Researcher: Which surface of the target, RNA polymerase subunit sigma-24 from a Planctomycetota bacterium, does this 92-residue minibinder cover?
The target sequence is MTNLAAGLTLSASTSDDELMLALGEGNHEGLTELIRRHQSPLVGYLTGIVNDGERARDLAQETFLRVFRHAAGYRTHSRFTTWLYHIARNVARDELRTRKRRPQLCTGSEQGLADAPARPRKVEEQLARREAVLAALQQLNERDRRLIVLRDLESRSYDEIAEITGMRLGTVKSGLSRARARFAKHFAALG
The starting binder is MSLKEEVIREIESGLSVLSSMISDIERDLESGDYESERERRMDERLLRYFRRLYNFAERQLRRVRRASEDDIEPIAYLQDIALALYLLNPFD

Modeller: A broad, mostly helical one. The binder's first two helices lie mainly against the target's Y45 and the stretch from H77 to K100, while its third reaches V133, L153 and F183. All structures and binding outcomes here are computed predictions, not measurements.

Researcher: Each round is compared with the reference, the best design so far. What does I81L, in the binder's third helix, do?

Modeller: Predicted affinity falls sharply. I81 packs against the target's V133 and F183, whereas the leucine variant cannot be placed reliably. Moving a side-chain branch may upset the fit in this design, but there is no pose to confirm that.

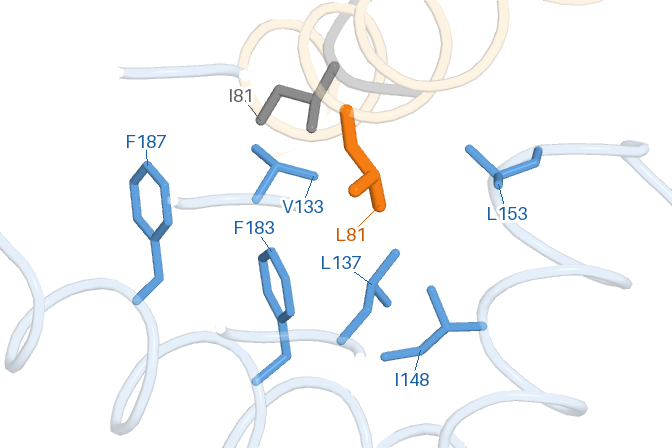
I81L among target residues including V133, L153 and F183, with the old side chain gray, the new one orange and the target's residues blue. These views use one predicted model apiece and draw its polar contacts as dashes; some don't hold up in repeat predictions, and the text doesn't count them.

Researcher: What about E10D in the first helix with Q60E in the second?

Modeller: The pair lowers predicted affinity. E10 only grazes the target's T76 and H77, and Q60 its S155. The variant has no dependable pose, and such faint contacts explain little about either mutation.

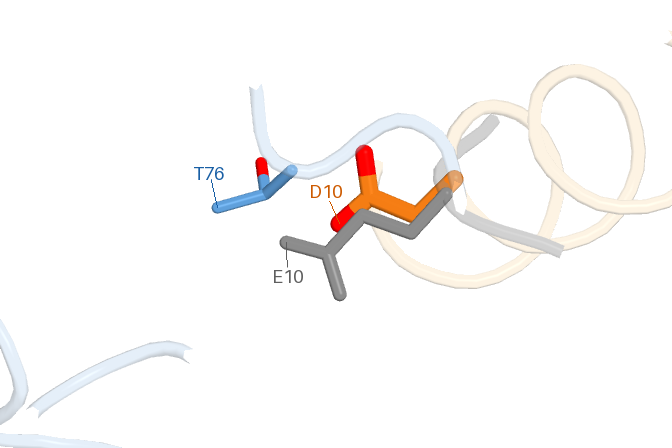
E10D near the target's T76, with the variant laid onto the earlier pose.

Researcher: And D24E, in the first helix?

Modeller: Predicted affinity rises, making this the reference. D24 hardly reaches the target's H86 and R89, but E24 hydrogen-bonds to H86 and forms a salt bridge with R89. The extra methylene probably brings the same negative charge within range of both.

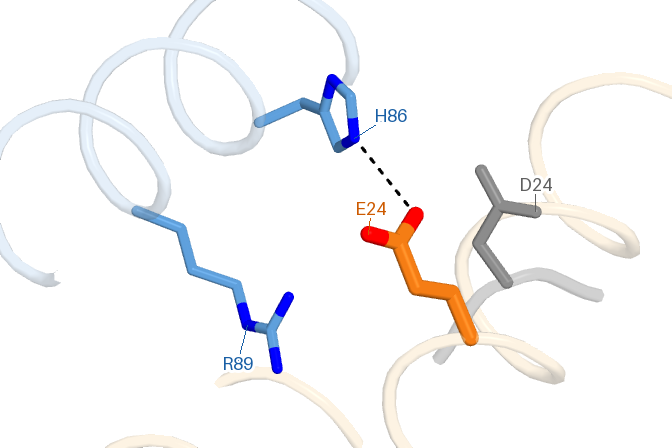
D24E beside the target's H86 and R89.

Researcher: How does P74Y fare, in the loop before the third helix?

Modeller: Predicted affinity is essentially unchanged, so proline stays. P74 brushes the target's R180; in a shifted pose, tyrosine merely brushes D152 and F183. Elsewhere, binder R38 gains packing on target I49, while binder Y77 loses it on target A184.

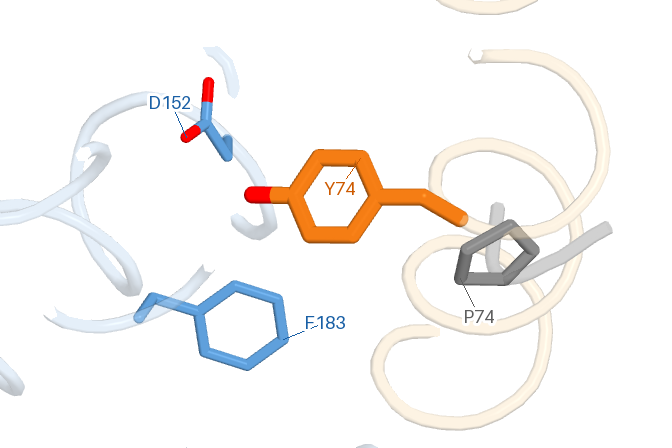
P74Y near the target's D152 and F183, with the old binder laid onto the new pose.

Researcher: What comes of M21F in the first helix with L83D in the third?

Modeller: Together they raise predicted affinity, and both carry forward. F21 covers the target's T82 and H86 as methionine does, but with a rigid ring. D83 keeps leucine's packing on target R79 and adds a salt bridge. The pose also shifts, bringing binder F56 against target D152. The new charge pair plausibly helps, though neither mutation is tested alone.

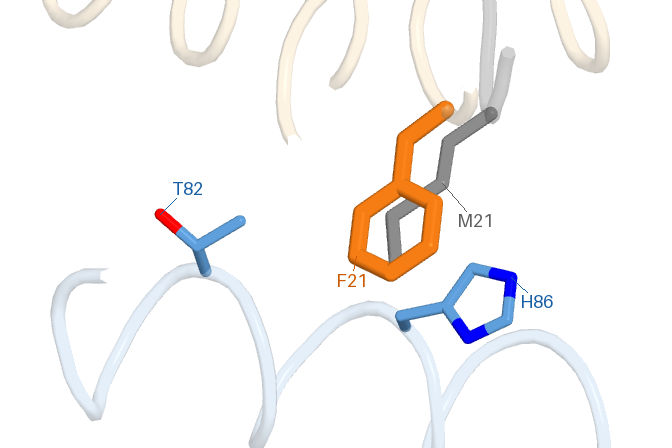
M21F against the target's T82 and H86.

Researcher: Back in the first helix, what does E24L do?

Modeller: There is a steep fall in predicted affinity. Leucine can make neither glutamate's hydrogen bond to target H86 nor its salt bridge to R89, and no trustworthy pose emerges. Taken with D24E, this suggests the position needs both polarity and reach.

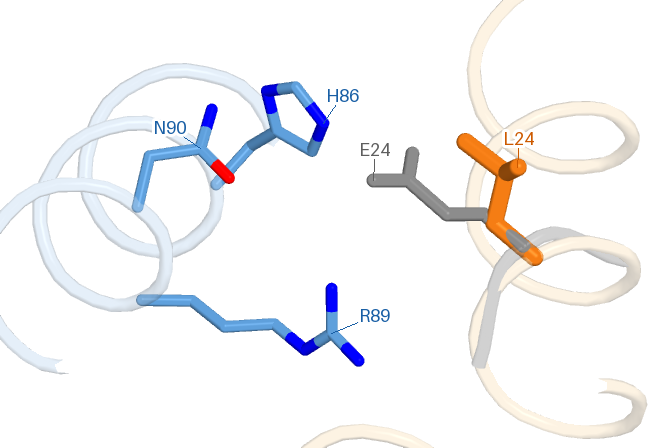
E24L near the target's H86, R89 and N90, with the variant laid onto the earlier pose.

Researcher: What about G14N in the first helix with D92Q at the C-terminus?

Modeller: Predicted affinity rises, and the reference takes both. N14 retains glycine's backbone hydrogen bond with target H77, and also packs on S78 and hydrogen-bonds to the R79 backbone. D92 has no lasting partner, whereas Q92 hydrogen-bonds to target R130. As the pose shifts, binder N89 gains a hydrogen bond to target Y85. Either mutation could be responsible.

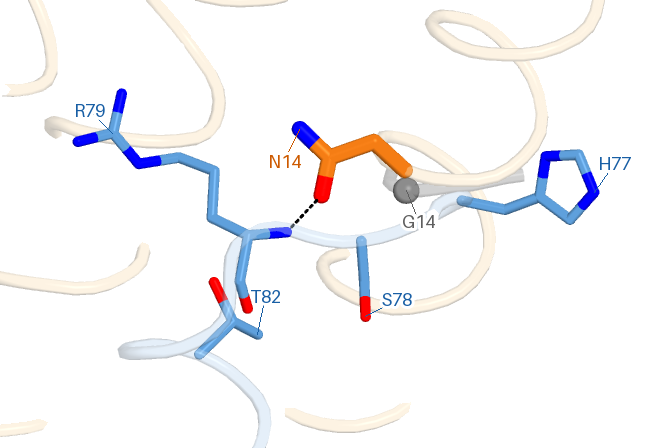
G14N beside the target's H77, S78, R79 and T82.

Researcher: And P74Y combined with I75L, where the third helix begins?

Modeller: This time predicted affinity falls. Neither position touches the target consistently, before or after, so the contacts leave the loss unexplained.

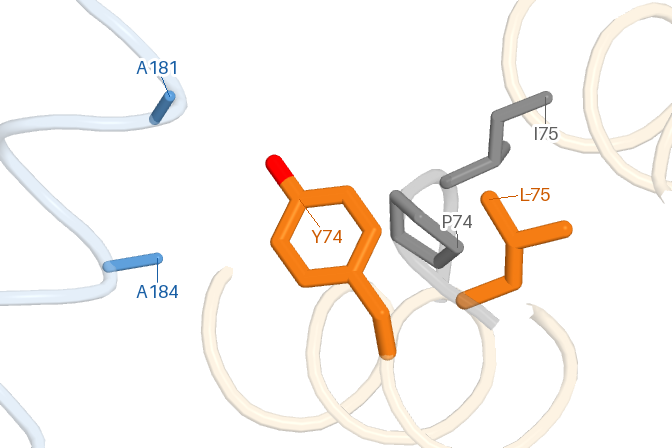
P74Y and I75L, shown with the target's A181 and A184.

Researcher: What happens with D43V, in the second helix?

Modeller: Predicted affinity falls a long way. D43 forms a salt bridge with target R89, and the valine variant finds no convincing pose. Valine probably leaves that arginine short of a charged partner, and it also suits helices poorly.

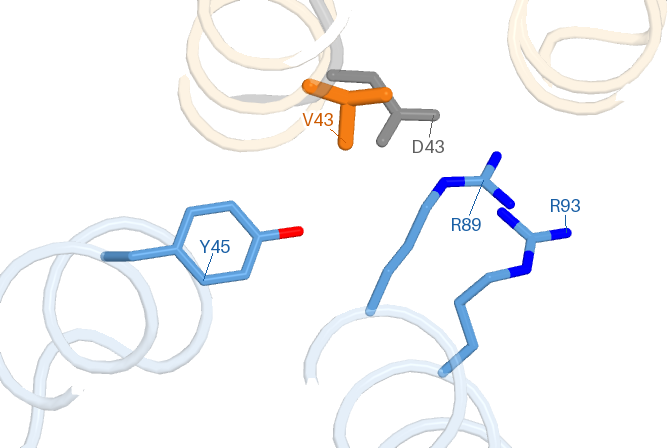
D43V near the target's Y45, R89 and R93, with the variant laid onto the earlier pose.

Researcher: How about E73P in the loop, with Q79W and I81L in the third helix?

Modeller: The trio raises predicted affinity and becomes the reference. E73 and Q79 have no stable contacts, but P73 packs on target R180 and W79 on target R79, where a broad ring suits arginine's flat end. Position 81 trades the target's F183 for L137, I148 and D152. The pose shifts, and binder R59 and Q60 hydrogen-bond to the backbone of target L153 and D152, respectively. Since I81L alone lowers predicted affinity in the starting design, its effect seems to depend on its surroundings, and no single mutation can claim this gain.

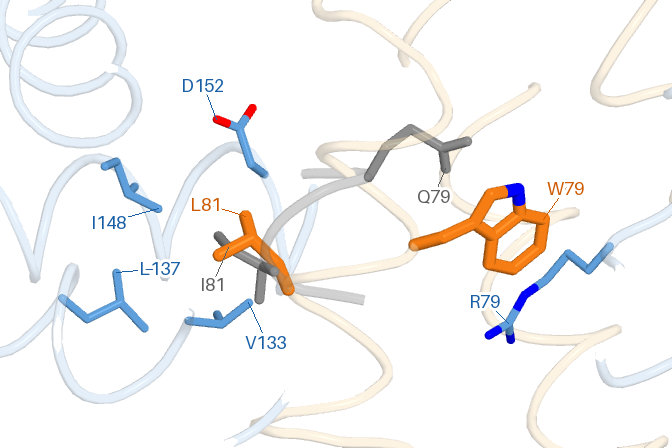
I81L and Q79W with the target's R79, V133, L137, I148 and D152, the old binder laid onto the new pose.

Researcher: What of I25D in the first helix, D70Y in the loop before the third, and L81K?

Modeller: A large fall in predicted affinity follows. Position 25 exchanges packing on target R89 for a salt bridge, and position 70 moves from skimming target K173 to skimming R180 and A184. K81 leaves leucine's site for faint contact with target S13, S15 and E18. In the altered pose, binder D33 also loses its salt bridges to target R93 and R97. Putting a charge into a largely hydrophobic site is a likely cause, though it isn't isolated.

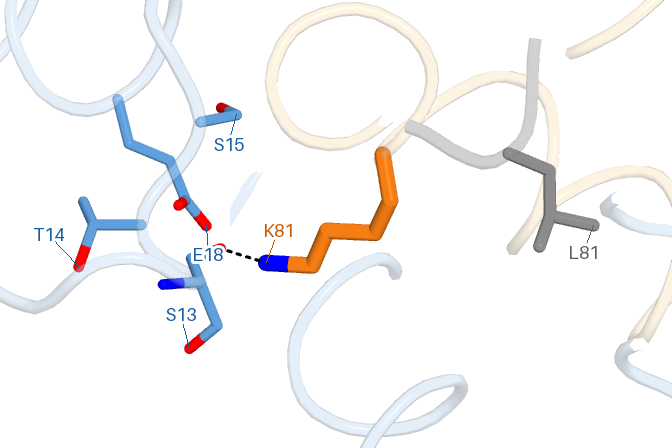
L81K near the target's S13, T14, S15 and E18, with the old binder laid onto the new pose.

Researcher: And I25T by itself?

Modeller: Predicted affinity holds about level, and the reference keeps isoleucine. The smaller threonine scarcely meets target R89, while binder L81 picks up packing on target L153. Close packing at position 25 appears dispensable.

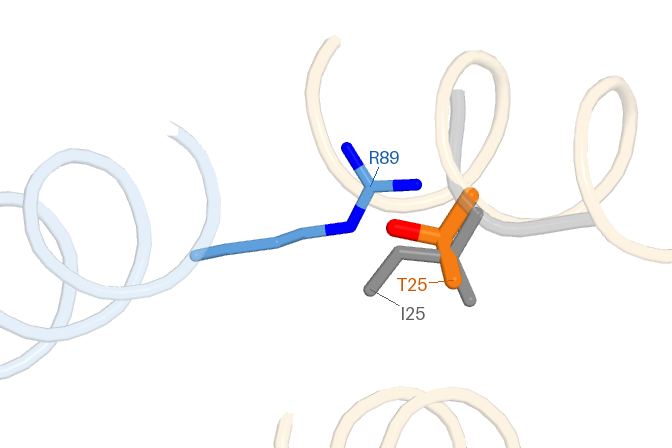
I25T beside the target's R89.

Researcher: What does D28L in the first helix do alongside P73A?

Modeller: Predicted affinity falls heavily. D28 forms salt bridges with target R89 and R93, whereas leucine only rests against R93. Position 73 moves from target R180 to F187. The pose changes, and binder S13, N14 and E24 each lose a hydrogen bond to the target. The lost charge may loosen the first helix, but removing proline's rigidity could matter too.

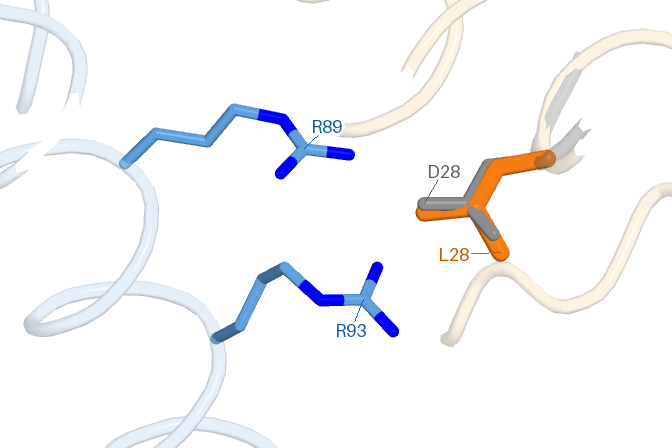
D28L near the target's R89 and R93, with the old binder laid onto the new pose.

Researcher: What about D33W, in the loop after the first helix, with D80F in the third?

Modeller: They bring a fall in predicted affinity. D33 engages target R93 and R97 through both salt bridges and its own backbone; tryptophan keeps only the backbone hydrogen bond to R97. D80 pairs with target R129 and packs on V133, while phenylalanine finds no regular partner. The rings apparently fail to make up for the lost charges, though their separate costs are unknown.

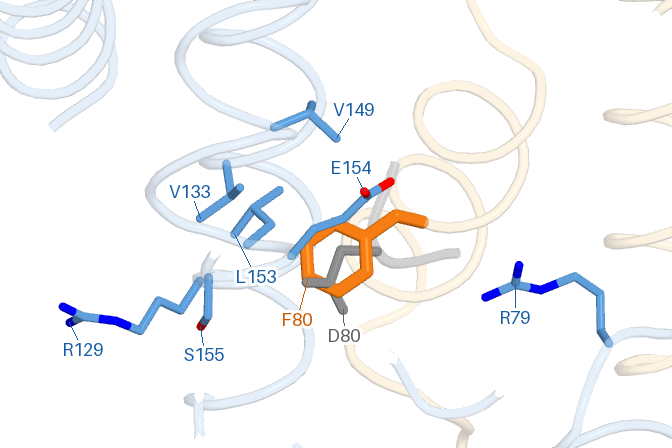
D80F with target residues including R79, R129, V133 and L153.

Researcher: And L81F with D83V, both in the third helix?

Modeller: Predicted affinity falls markedly. F81 keeps the target's I148 and D152 and adds L153 and F183, but loses L137. V83 gives up the salt bridge to target R79 and leans on R129 instead. Binder Q60 also loses its hydrogen bond to the target's D152 backbone. Crowding by the ring, the missing charge or both could be to blame.

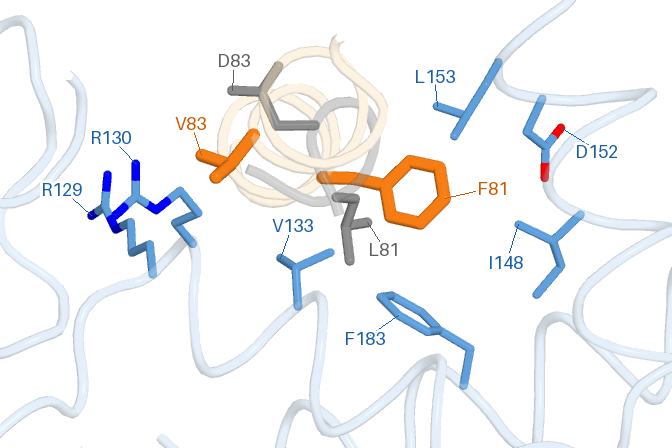
L81F and D83V with target residues including R129, I148, L153 and F183, the old binder laid onto the new pose.

Researcher: Which design comes out best overall?

Modeller: The one carrying G14N, M21F, D24E, E73P, Q79W, I81L, L83D and D92Q. Its predicted affinity is far above the start's, and its interface is modelled with confidence.
Its sequence is MSLKEEVIREIESNLSVLSSFISEIERDLESGDYESERERRMDERLLRYFRRLYNFAERQLRRVRRASEDDIPPIAYLWDLADALYLLNPFQ

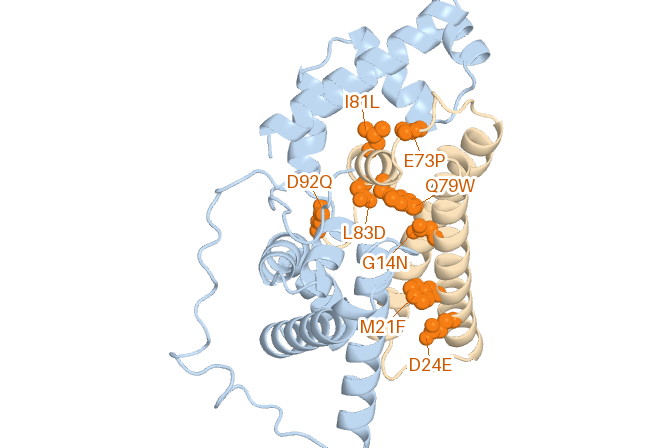
The final complex, with the target pale blue, the binder pale orange and side chains that differ from the start as orange spheres.

Researcher: So what does this target want from a binder?

Modeller: Above all, the predictions favor acidic side chains facing its arginines. Binder E24, D28 and D43 surround target R89, while binder D28, D33, E35 and E39 serve target R93 or R97. Binder D80 and D83 pair with target R129 and R79. The clearest evidence comes from single mutations: glutamate is preferred to aspartate or leucine at 24, and aspartate to valine at 43.

The favored design also supplies hydrophobic packing, with binder F21 on target T82 and H86, binder M42, L46 and F91 on target Y45, and binder L81 and L85 around target L137. Position 81 seems to suit a medium aliphatic residue, with the choice depending on the rest of the design. Asparagine at 14, proline at 73 and tryptophan at 79 add contacts, though each is supported only in combination.

The predictions argue against replacing the arginine-facing acids with hydrophobic residues and, less firmly, against lysine or phenylalanine at 81.